The binder covered a largely hydrophobic face of the target, a DUF45 domain-containing protein from a Bacteroidales bacterium, where several β-strands lie next to a pocket lined by helices. All structures and binding effects described here were inferred by computation, and none was observed experimentally.

Target sequence: MLRYYRKLTRELIERSFPLLKGKKILIGMAPLNFYAFSIWLPPFMRLMVFSTKTRRFDKPAIKGLVVHELCHQERYMRIGALKYLGFSVKYVVSRKARAAEEKSTDRLTIEKGFGWELFRLTEITHNDRKNKKTNDLYMSPGEIRSYSENLGKWNAAS

Starting sequence of the 64-residue minibinder: MYLASDDKKAFKFIAGIVRAYARVMLKNGGKFNEDTLKELIRELKKVASEFSDSSSAFEFELLN

The predicted pose of the binder on its target:
């Protein structure tokens, strides 16, 4: 599973995240109760950890998850280390800051042309009743589709 | 980050990672090289062992 995430992440950076080329990124797998997280350990290391619970996701949903986490990494890089450190504290302590970051990351995912994959991911996560307390941190499936269509970037590869 | 309904373990794991990174960087005078990376991965595995009986299920690999 880790090798699949590693291979997919390498391919996506090459095609869609040129700003992340050559950056030191550690890919992890963990049997924890989350789907994924991204952190930057300035100034040297970036970490992306994926949950073993995503083994059951279909390939488009996994791709949506990886792109979403890569979009976090791109956003961190654009704001720089000092602002990232301040942001990371706000993210932990403020639900409003978490929602703002996650929705901005979802918008960037769609803007990069991955709205369909993010939609597939979000259909799984928003239909899981265990997630009802966290679902409003993210764009809903309907919001993802609408935003994708408004940008002319809805690509349902059925 | 993509969270599930009980995300307390995720934040505790992240906090452990940040502490391990800070310890490794302070010990090495802020230098980051291959030896520092190997030490960090070892410390991340120690953090992981606090969160699961199956610490071998935690895996970390450099992308390149």
């Amino acid at each position: 599973m880790l090798r699949y995430y590693r291979k997919l992440t390498r391919e996506l950076i090459e095609r869609s995240f040129p700003l992340l080329k050559g950056k030191k990124i550690l890919i992890g797998m963990a049997p924890l109760n989350f789907y994924a997280f991204s952190i930057w350990l300035p100034p040297f290391m970036r970490l992306m950890v994926f949950s073993t619970k995503t083994r059951r996701f279909d390939k488009p949903a996994i791709k949506g998850l990886v792109v979403h986490e890569l979009c976090h990494q791109e956003r961190y890089m654009r704001i720089g280390a000092l602002k990232y450190l301040g942001f990371s504290v706000k993210y932990v302590v403020s639900r409003k800051a978490r929602a703002a970051e996650e929705k901005s990351t979802d918008r960037l995912t769609i803007e990069k042309g991955f709205g369909w994959e993010l939609f597939r991911l979000t259909e799984i996560t928003h239909n899981d009743r265990k997630n009802k307390k966290t679902n409003d941190l993210y764009m809903s499936p309907g919001e993802i589709r609408s935003y994708s269509e408004n940008l002319g970037k809805w690509n349902a590869a059925s | 980050m993509y969270l599930a309904s009980d995300d307390k373990k995720a934040f505790k794991f992240i906090a452990g990672i940040v502490r391990a990174y800070a310890r490794v960087m302070l010990k090495n005078g802020g230098k980051f090289n291959e030896d520092t990376l190997k030490e960090l991965i070892r410390e991340l595995k120690k953090v992981a062992s606090e969160f699961s009986d199956s610490s071998s299920a935690f895996e970390f690999e450099l992308l390149n």

The binder's Met1 and Tyr2 reached into the pocket, its first helix lay across target Phe34, Phe37 and Leu47, and its C-terminal strand paired with target Ile25 to Met29. Each mutant was built on, and compared with, the reference: the best design up to that point.

## Mutant 1: Ser5→Gly/Phe58→Pro

Ser5→Gly/Phe58→Pro was expected to help, and the mutant became the reference. Both substitutions were in binder loops. Ser5 had hydrogen-bonded to the backbone of target Lys130, whereas Gly5 bonded through its own backbone to target Asn131. Phe58 had rested against target Ala30, Pro31 and Leu32, while Pro58 only grazed this area. Binder Ala4 also settled against target Phe34 and Tyr35. Glycine permits unusual backbone angles and proline restricts them, so loop shape may explain the gain, though neither substitution was tested alone.

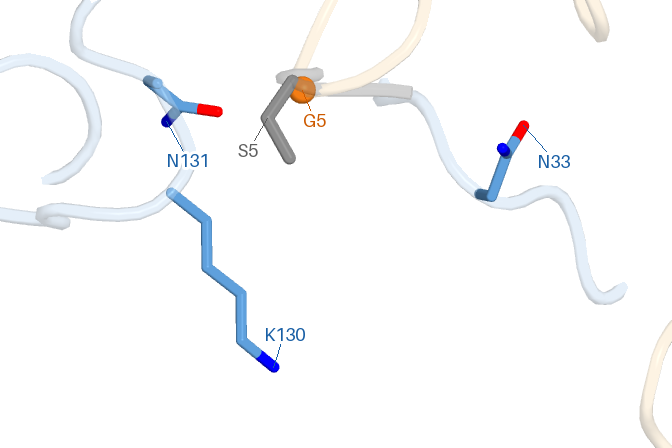
Ser5→Gly near target Asn33, Lys130 and Asn131, with the old side chain in gray, the new one in orange and target residues in blue. These views use one predicted model apiece and draw its polar contacts as dashes; the text counts only contacts that most of the models share.

## Mutant 2: Phe11→Leu/Phe13→Leu/Leu62→Ser

Predicted affinity was lower with Phe11→Leu/Phe13→Leu/Leu62→Ser. In the binder's first helix, Phe11 had reached target Tyr91, Val92 and Arg98, but leucine kept only Val92. Leu13 retained target Phe34 and Phe37 and lost Leu32. On the binder's strand, Ser62 kept the backbone bond to target Arg6 but gave up Leu26. All three side chains shrank, so the combined loss of nonpolar contact was a plausible cause.

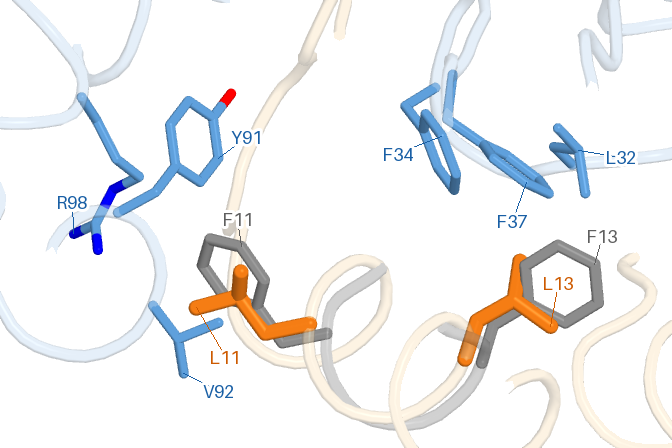
Phe11→Leu and Phe13→Leu with target Leu32, Phe34, Phe37, Tyr91, Val92 and Arg98.

## Mutant 3: Ala48→Ser/Ser56→Glu/Glu59→Arg

Ala48→Ser/Ser56→Glu/Glu59→Arg left predicted affinity about the same. Binder residue 48, in the second helix, only brushed target Ala30 in either form. In the following loop, Glu56 formed a salt bridge with target Arg55. Arg59 preserved the strand's backbone pairing with target Met29 and its contact with Leu2, but brought a positive charge close to target Arg3. The attraction and repulsion may have cancelled.

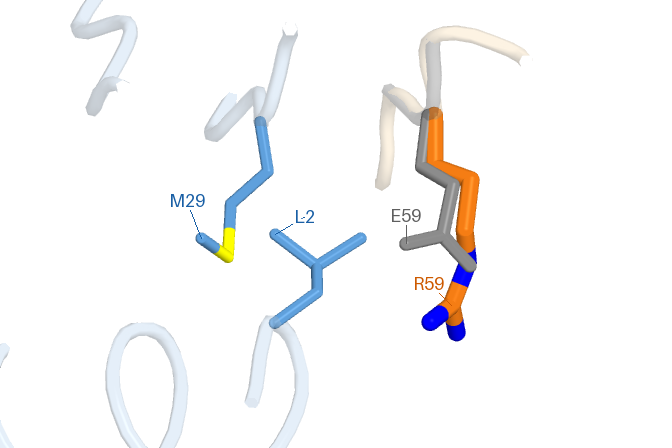
Glu59→Arg beside target Leu2 and Met29.

## Mutant 4: Glu59→Ile/Leu63→Asp

Glu59→Ile/Leu63→Asp was expected to hurt badly. Ile59 made the same contacts as the glutamate. Leu63, just past the binder's strand, had nestled among target Arg6, Thr9, Arg10, Ile25 and Ile27. Aspartate gained a salt bridge to Arg10 and kept the backbone pairing with Ile25, but retained only Ile27 of that packing and lost the backbone bond to Arg6. This made residue 63 the likelier cause: the site seemed to need a hydrophobic side chain despite its flanking arginines.

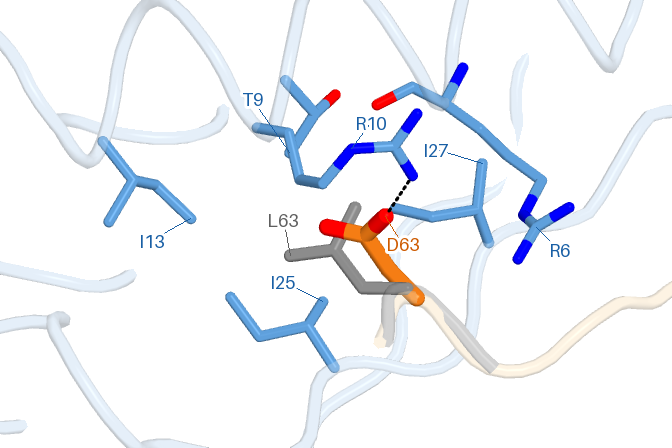
Leu63→Asp among target Arg6, Thr9, Arg10, Ile13, Ile25 and Ile27.

## Mutant 5: Pro58→Tyr

On its own, Pro58→Tyr lowered predicted affinity. The tyrosine lay against target Ala30 and Pro31, much as the original phenylalanine had, while binder Ser54 lost its contact with Pro31. A bulky ring here may have crowded the binder loop leading into the strand, at a cost greater than the added contact repaid.

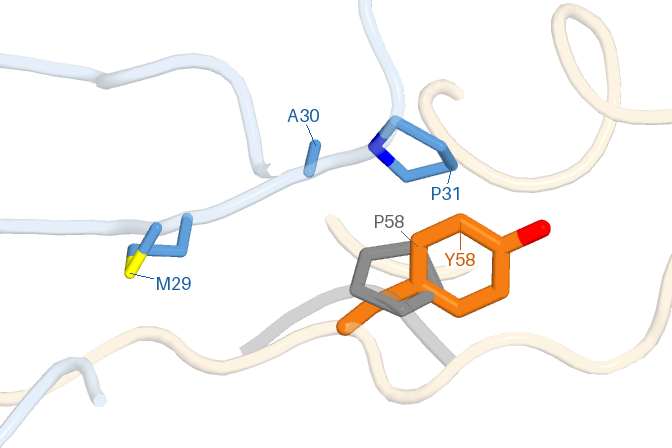
Pro58→Tyr next to target Met29, Ala30 and Pro31.

## Mutant 6: Phe11→Met/Leu37→Gln

Little change in affinity was predicted for Phe11→Met/Leu37→Gln. Like leucine before it, Met11 touched target Val92 without reaching Tyr91 or Arg98. In the binder's second helix, Leu37 had made no consistent target contact, and glutamine added a hydrogen bond to target Lys24. Binder Ile17 also gained target Phe37 and Ile39. Either the ring at position 11 was dispensable or these gains made up for it.

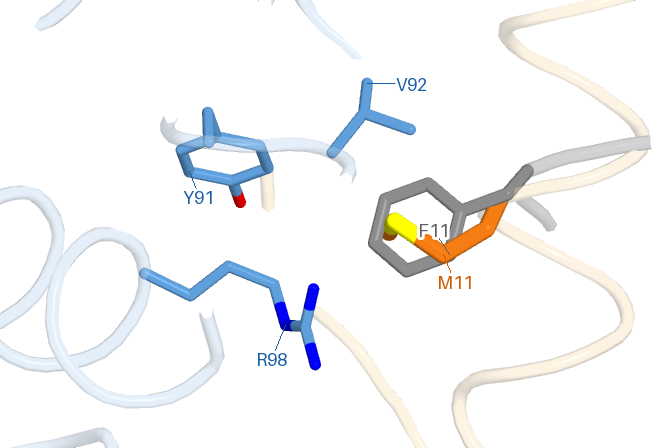
Phe11→Met facing target Tyr91, Val92 and Arg98.

## Mutant 7: Tyr2→Phe

Tyr2→Phe was expected neither to help nor to hurt. Both rings sat in the pocket formed by target Tyr35, Leu65, His68, Leu121, Thr125 and Tyr138, and the backbone bonds to target Tyr35, Ala36 and Glu69 survived. Since only the hydroxyl was removed, that group appeared to add little.

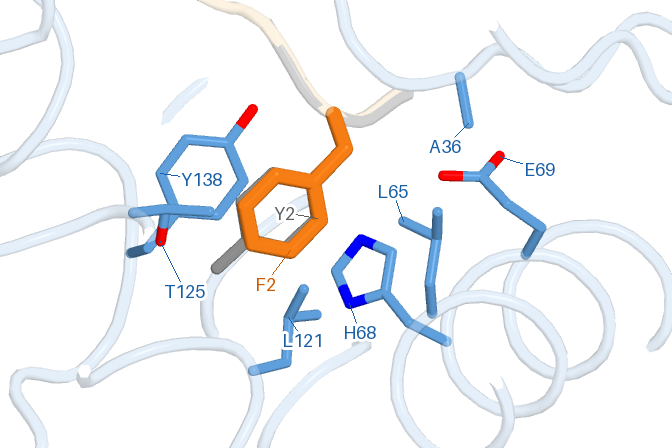
Tyr2→Phe with target Ala36, Leu65, His68, Glu69, Leu121, Thr125 and Tyr138.

## Mutant 8: Met1→Ile/Ala10→Met

With Met1→Ile/Ala10→Met, predicted affinity stayed level. At the binder's N-terminus, isoleucine took over methionine's contacts with target Phe37 and Tyr91. The backbone bonds to target His72, Glu102 and Tyr138 remained, joined by one to Glu69. In the first helix, Met10 met only target Phe34, as alanine had. Both sites apparently accepted another nonpolar side chain.

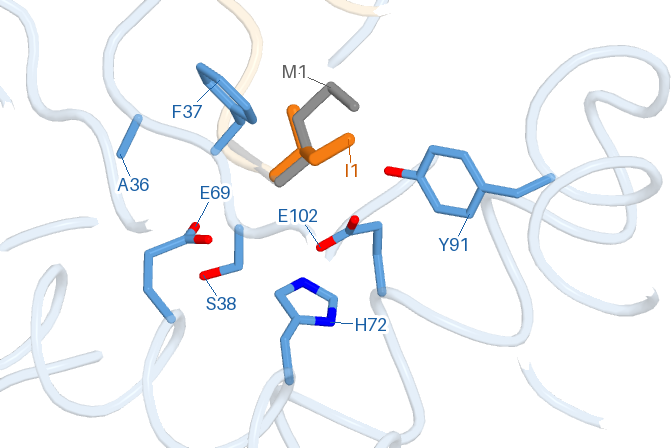
Met1→Ile with target Phe37, Glu69, His72, Tyr91 and Glu102.

## Mutant 9: Asp6→Glu/Pro58→Thr

Asp6→Glu/Pro58→Thr made no clear difference to predicted affinity. Binder loop residue 6 stayed on the fringe, exchanging a glancing contact with target Asn33 for one with Thr134. Thr58 rested on target Ala30, while gains and losses appeared elsewhere along the interface. Taken with the tyrosine result, this suggested that compactness at position 58 mattered more than proline's rigidity.

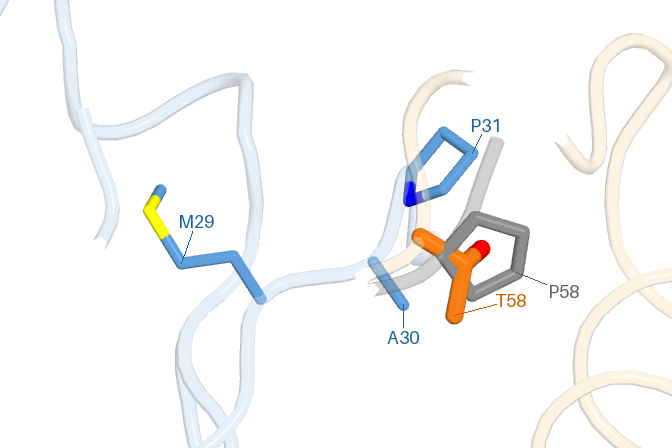
Pro58→Thr near target Met29, Ala30 and Pro31.

## Mutant 10: Ser56→Glu

Ser56→Glu alone raised predicted affinity and was carried forward. Serine had merely skimmed target Pro31, whereas the longer, negatively charged glutamate reached target Arg55 to form a salt bridge. Binder Asp53 also came against target Asn33. The same bridge had appeared in mutant 3, where the accompanying substitutions probably masked its benefit, perhaps through the repulsion between binder Arg59 and target Arg3.

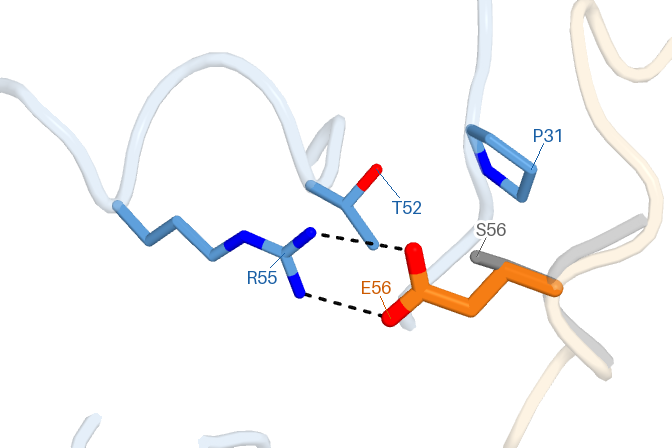
Ser56→Glu with target Pro31, Thr52 and Arg55.

## Mutant 11: Ala10→Tyr/Glu59→Gln

Predicted affinity hardly moved with Ala10→Tyr/Glu59→Gln. Binder Tyr10 spanned target Phe34 and Phe37, where alanine had touched only Phe34, but neighbouring Phe11 lost target Tyr91, so one aromatic contact may simply have replaced another. Gln59 kept the contact with target Leu2 and the backbone pairing with Met29, neither of which needed a negative charge.

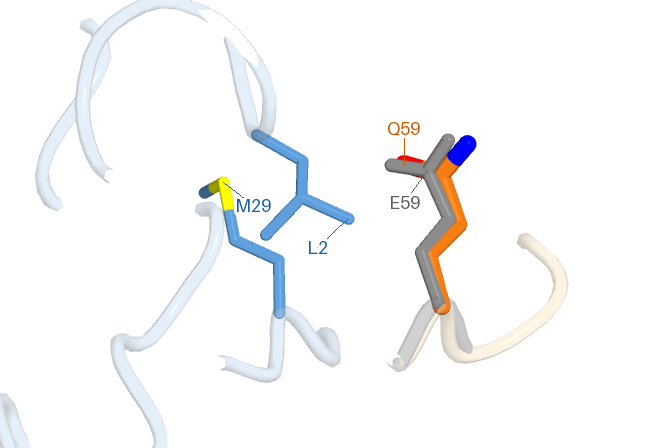
Glu59→Gln alongside target Leu2 and Met29.

## Mutant 12: Val18→Arg/Phe51→Tyr

Val18→Arg/Phe51→Tyr gave higher predicted affinity, and both substitutions entered the reference. Val18, in the binder's first helix, had scarcely reached target Ile39. Arginine extended far enough to hydrogen-bond with target Tyr84 and the backbone of Trp40, and binder Ile17 gained contact with Ile39. In the second helix, Tyr51 lost the faint contacts that phenylalanine had made with target Pro31 and Leu32. The arginine's bonds were the more plausible source of the gain, although the two substitutions were never separated.

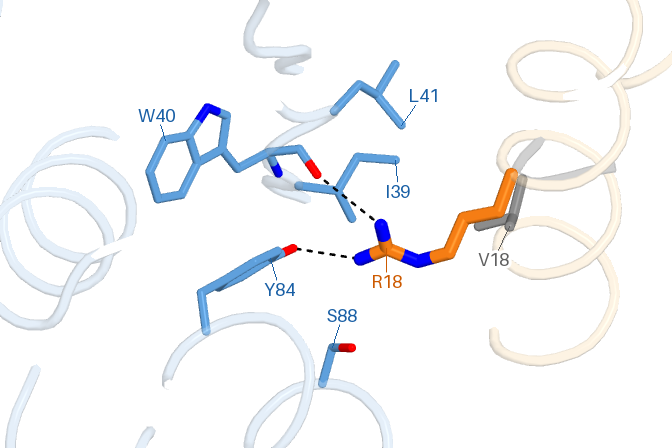
Val18→Arg with target Ile39, Trp40, Leu41, Tyr84 and Ser88.

## Mutant 13: Ala4→Glu/Asp53→Glu

Ala4→Glu/Asp53→Glu was expected to leave binding essentially unchanged. Both glutamates, in separate binder loops, kept the earlier contacts and formed salt bridges with target Lys53. Glu4 also touched target Lys130, and Glu53 added target Leu32. However, Glu4 lay close to the like charge of target Asp128. That repulsion, or the sharing of one lysine, may explain why the bridges brought no net gain.

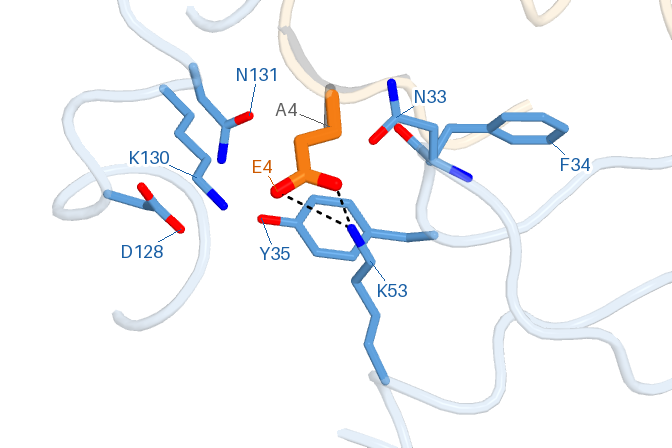
Ala4→Glu among target Phe34, Tyr35, Lys53, Asp128 and Lys130.

## Mutant 14: Phe32→Met

For Phe32→Met, predicted affinity was much as before. In the loop between the binder's helices, phenylalanine had touched target Lys24, Phe44 and Met45, and methionine kept only Phe44. The contacts it gave up, at the edge of the interface, seemed to contribute little.

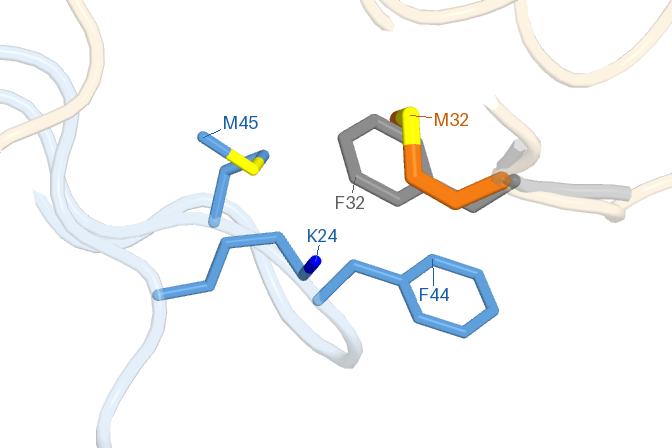
Phe32→Met near target Lys24, Phe44 and Met45.

## Mutant 15: Glu59→Asp/Leu62→Lys

Glu59→Asp/Leu62→Lys had no appreciable effect on predicted affinity. Asp59 maintained the contacts with target Leu2 and Met29, as had every residue tried at this strand position. Lys62 lost leucine's close contact with target Leu26 and the backbone bond to Arg6, and only brushed both. This tolerance hinted that losing Leu62 had not been the main problem in mutant 2.

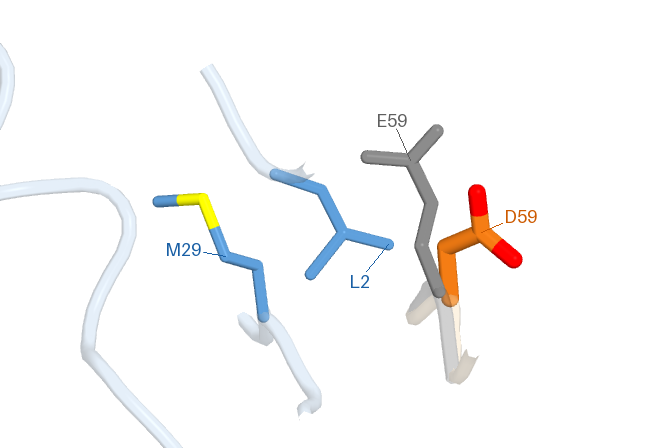
Glu59→Asp next to target Leu2 and Met29.

## Mutant 16: Thr36→Ile/Leu40→Phe/Ser54→Gly

Thr36→Ile/Leu40→Phe/Ser54→Gly was expected to help, and all three substitutions were kept. In the binder's second helix, residue 36 had no lasting target contact in either form. Leu40 had only just reached target Met45, but phenylalanine covered the hydrophobic patch of Leu26, Leu41 and Met45. Gly54 largely withdrew from target Pro31, which binder Asp53 and Glu56 now contacted, and Glu56 gained a hydrogen bond to target Thr52. The better-filled patch, the rearranged loop or both could account for the result.

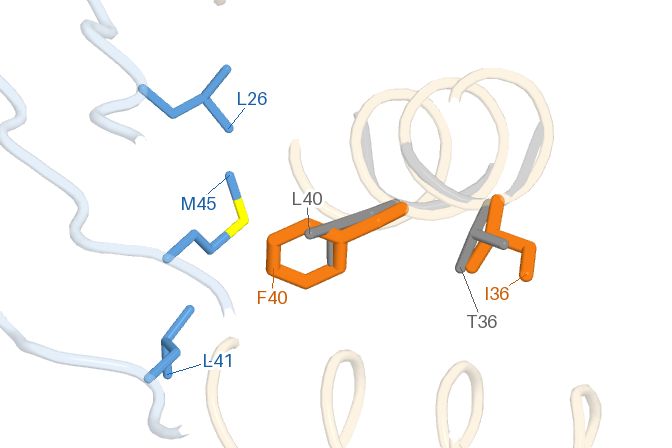
Leu40→Phe and Thr36→Ile with target Leu26, Leu41 and Met45.

## Mutant 17: Ile17→Trp/Leu37→Tyr

Predicted affinity was far lower with Ile17→Trp/Leu37→Tyr. Ile17, in the binder's first helix, had fitted against target Phe37, Ile39 and Leu47, and tryptophan traded Ile39 for Val49. In the second helix, Tyr37 touched target Leu26 in place of Met45. Farther away, binder Asp53 and Glu56 lost their packing against target Pro31, and Glu59 lost target Leu2. These distant losses suggested that one or both large rings had shifted the binder's seating.

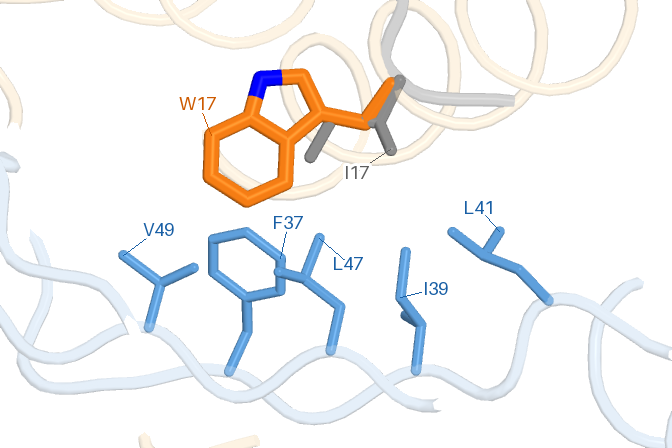
Ile17→Trp with target Phe37, Ile39, Leu41, Leu47 and Val49.

## The resulting design

Mutant 16 was the best design overall, with a confidently modelled interface and far higher predicted affinity than the start. It carried Ser5→Gly/Val18→Arg/Thr36→Ile/Leu40→Phe/Phe51→Tyr/Ser54→Gly/Ser56→Glu/Phe58→Pro.

Final sequence: MYLAGDDKKAFKFIAGIRRAYARVMLKNGGKFNEDILKEFIRELKKVASEYSDGSEAPEFELLN

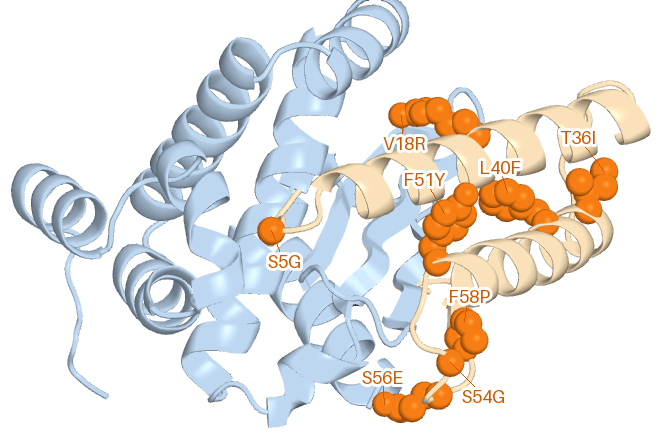
The whole final complex, with the target in pale blue, the binder in pale orange and side chains that differ from the start as orange spheres.

## What the target wanted

The predictions favored a binder anchored at both ends. At the N-terminus, that meant a nonpolar residue 1 and an aromatic residue 2, with backbone hydrogen bonds into the target's pocket. At the C-terminus, it meant backbone pairing with target Ile25, Ile27 and Met29, and a hydrophobic residue such as leucine at 63.

Between these anchors, the favored designs covered the target's strands with binder Phe13, Ile14, Ile17, Phe40 and Phe60. They had a compact residue at 58, and long polar side chains where partners lay within reach: Arg18 for target Trp40 and Tyr84, and Glu56 for target Arg55. Of the retained substitutions, only Glu56 was shown to help on its own in the predictions. Binder positions 10, 32 and 59 tolerated change.

The predictions argued against tyrosine at 58, shrinking residues 11, 13 and 62 together, and placing large rings at both 17 and 37. Aspartate at 63 was probably another thing to avoid, as was a new charge beside a like charge on the target.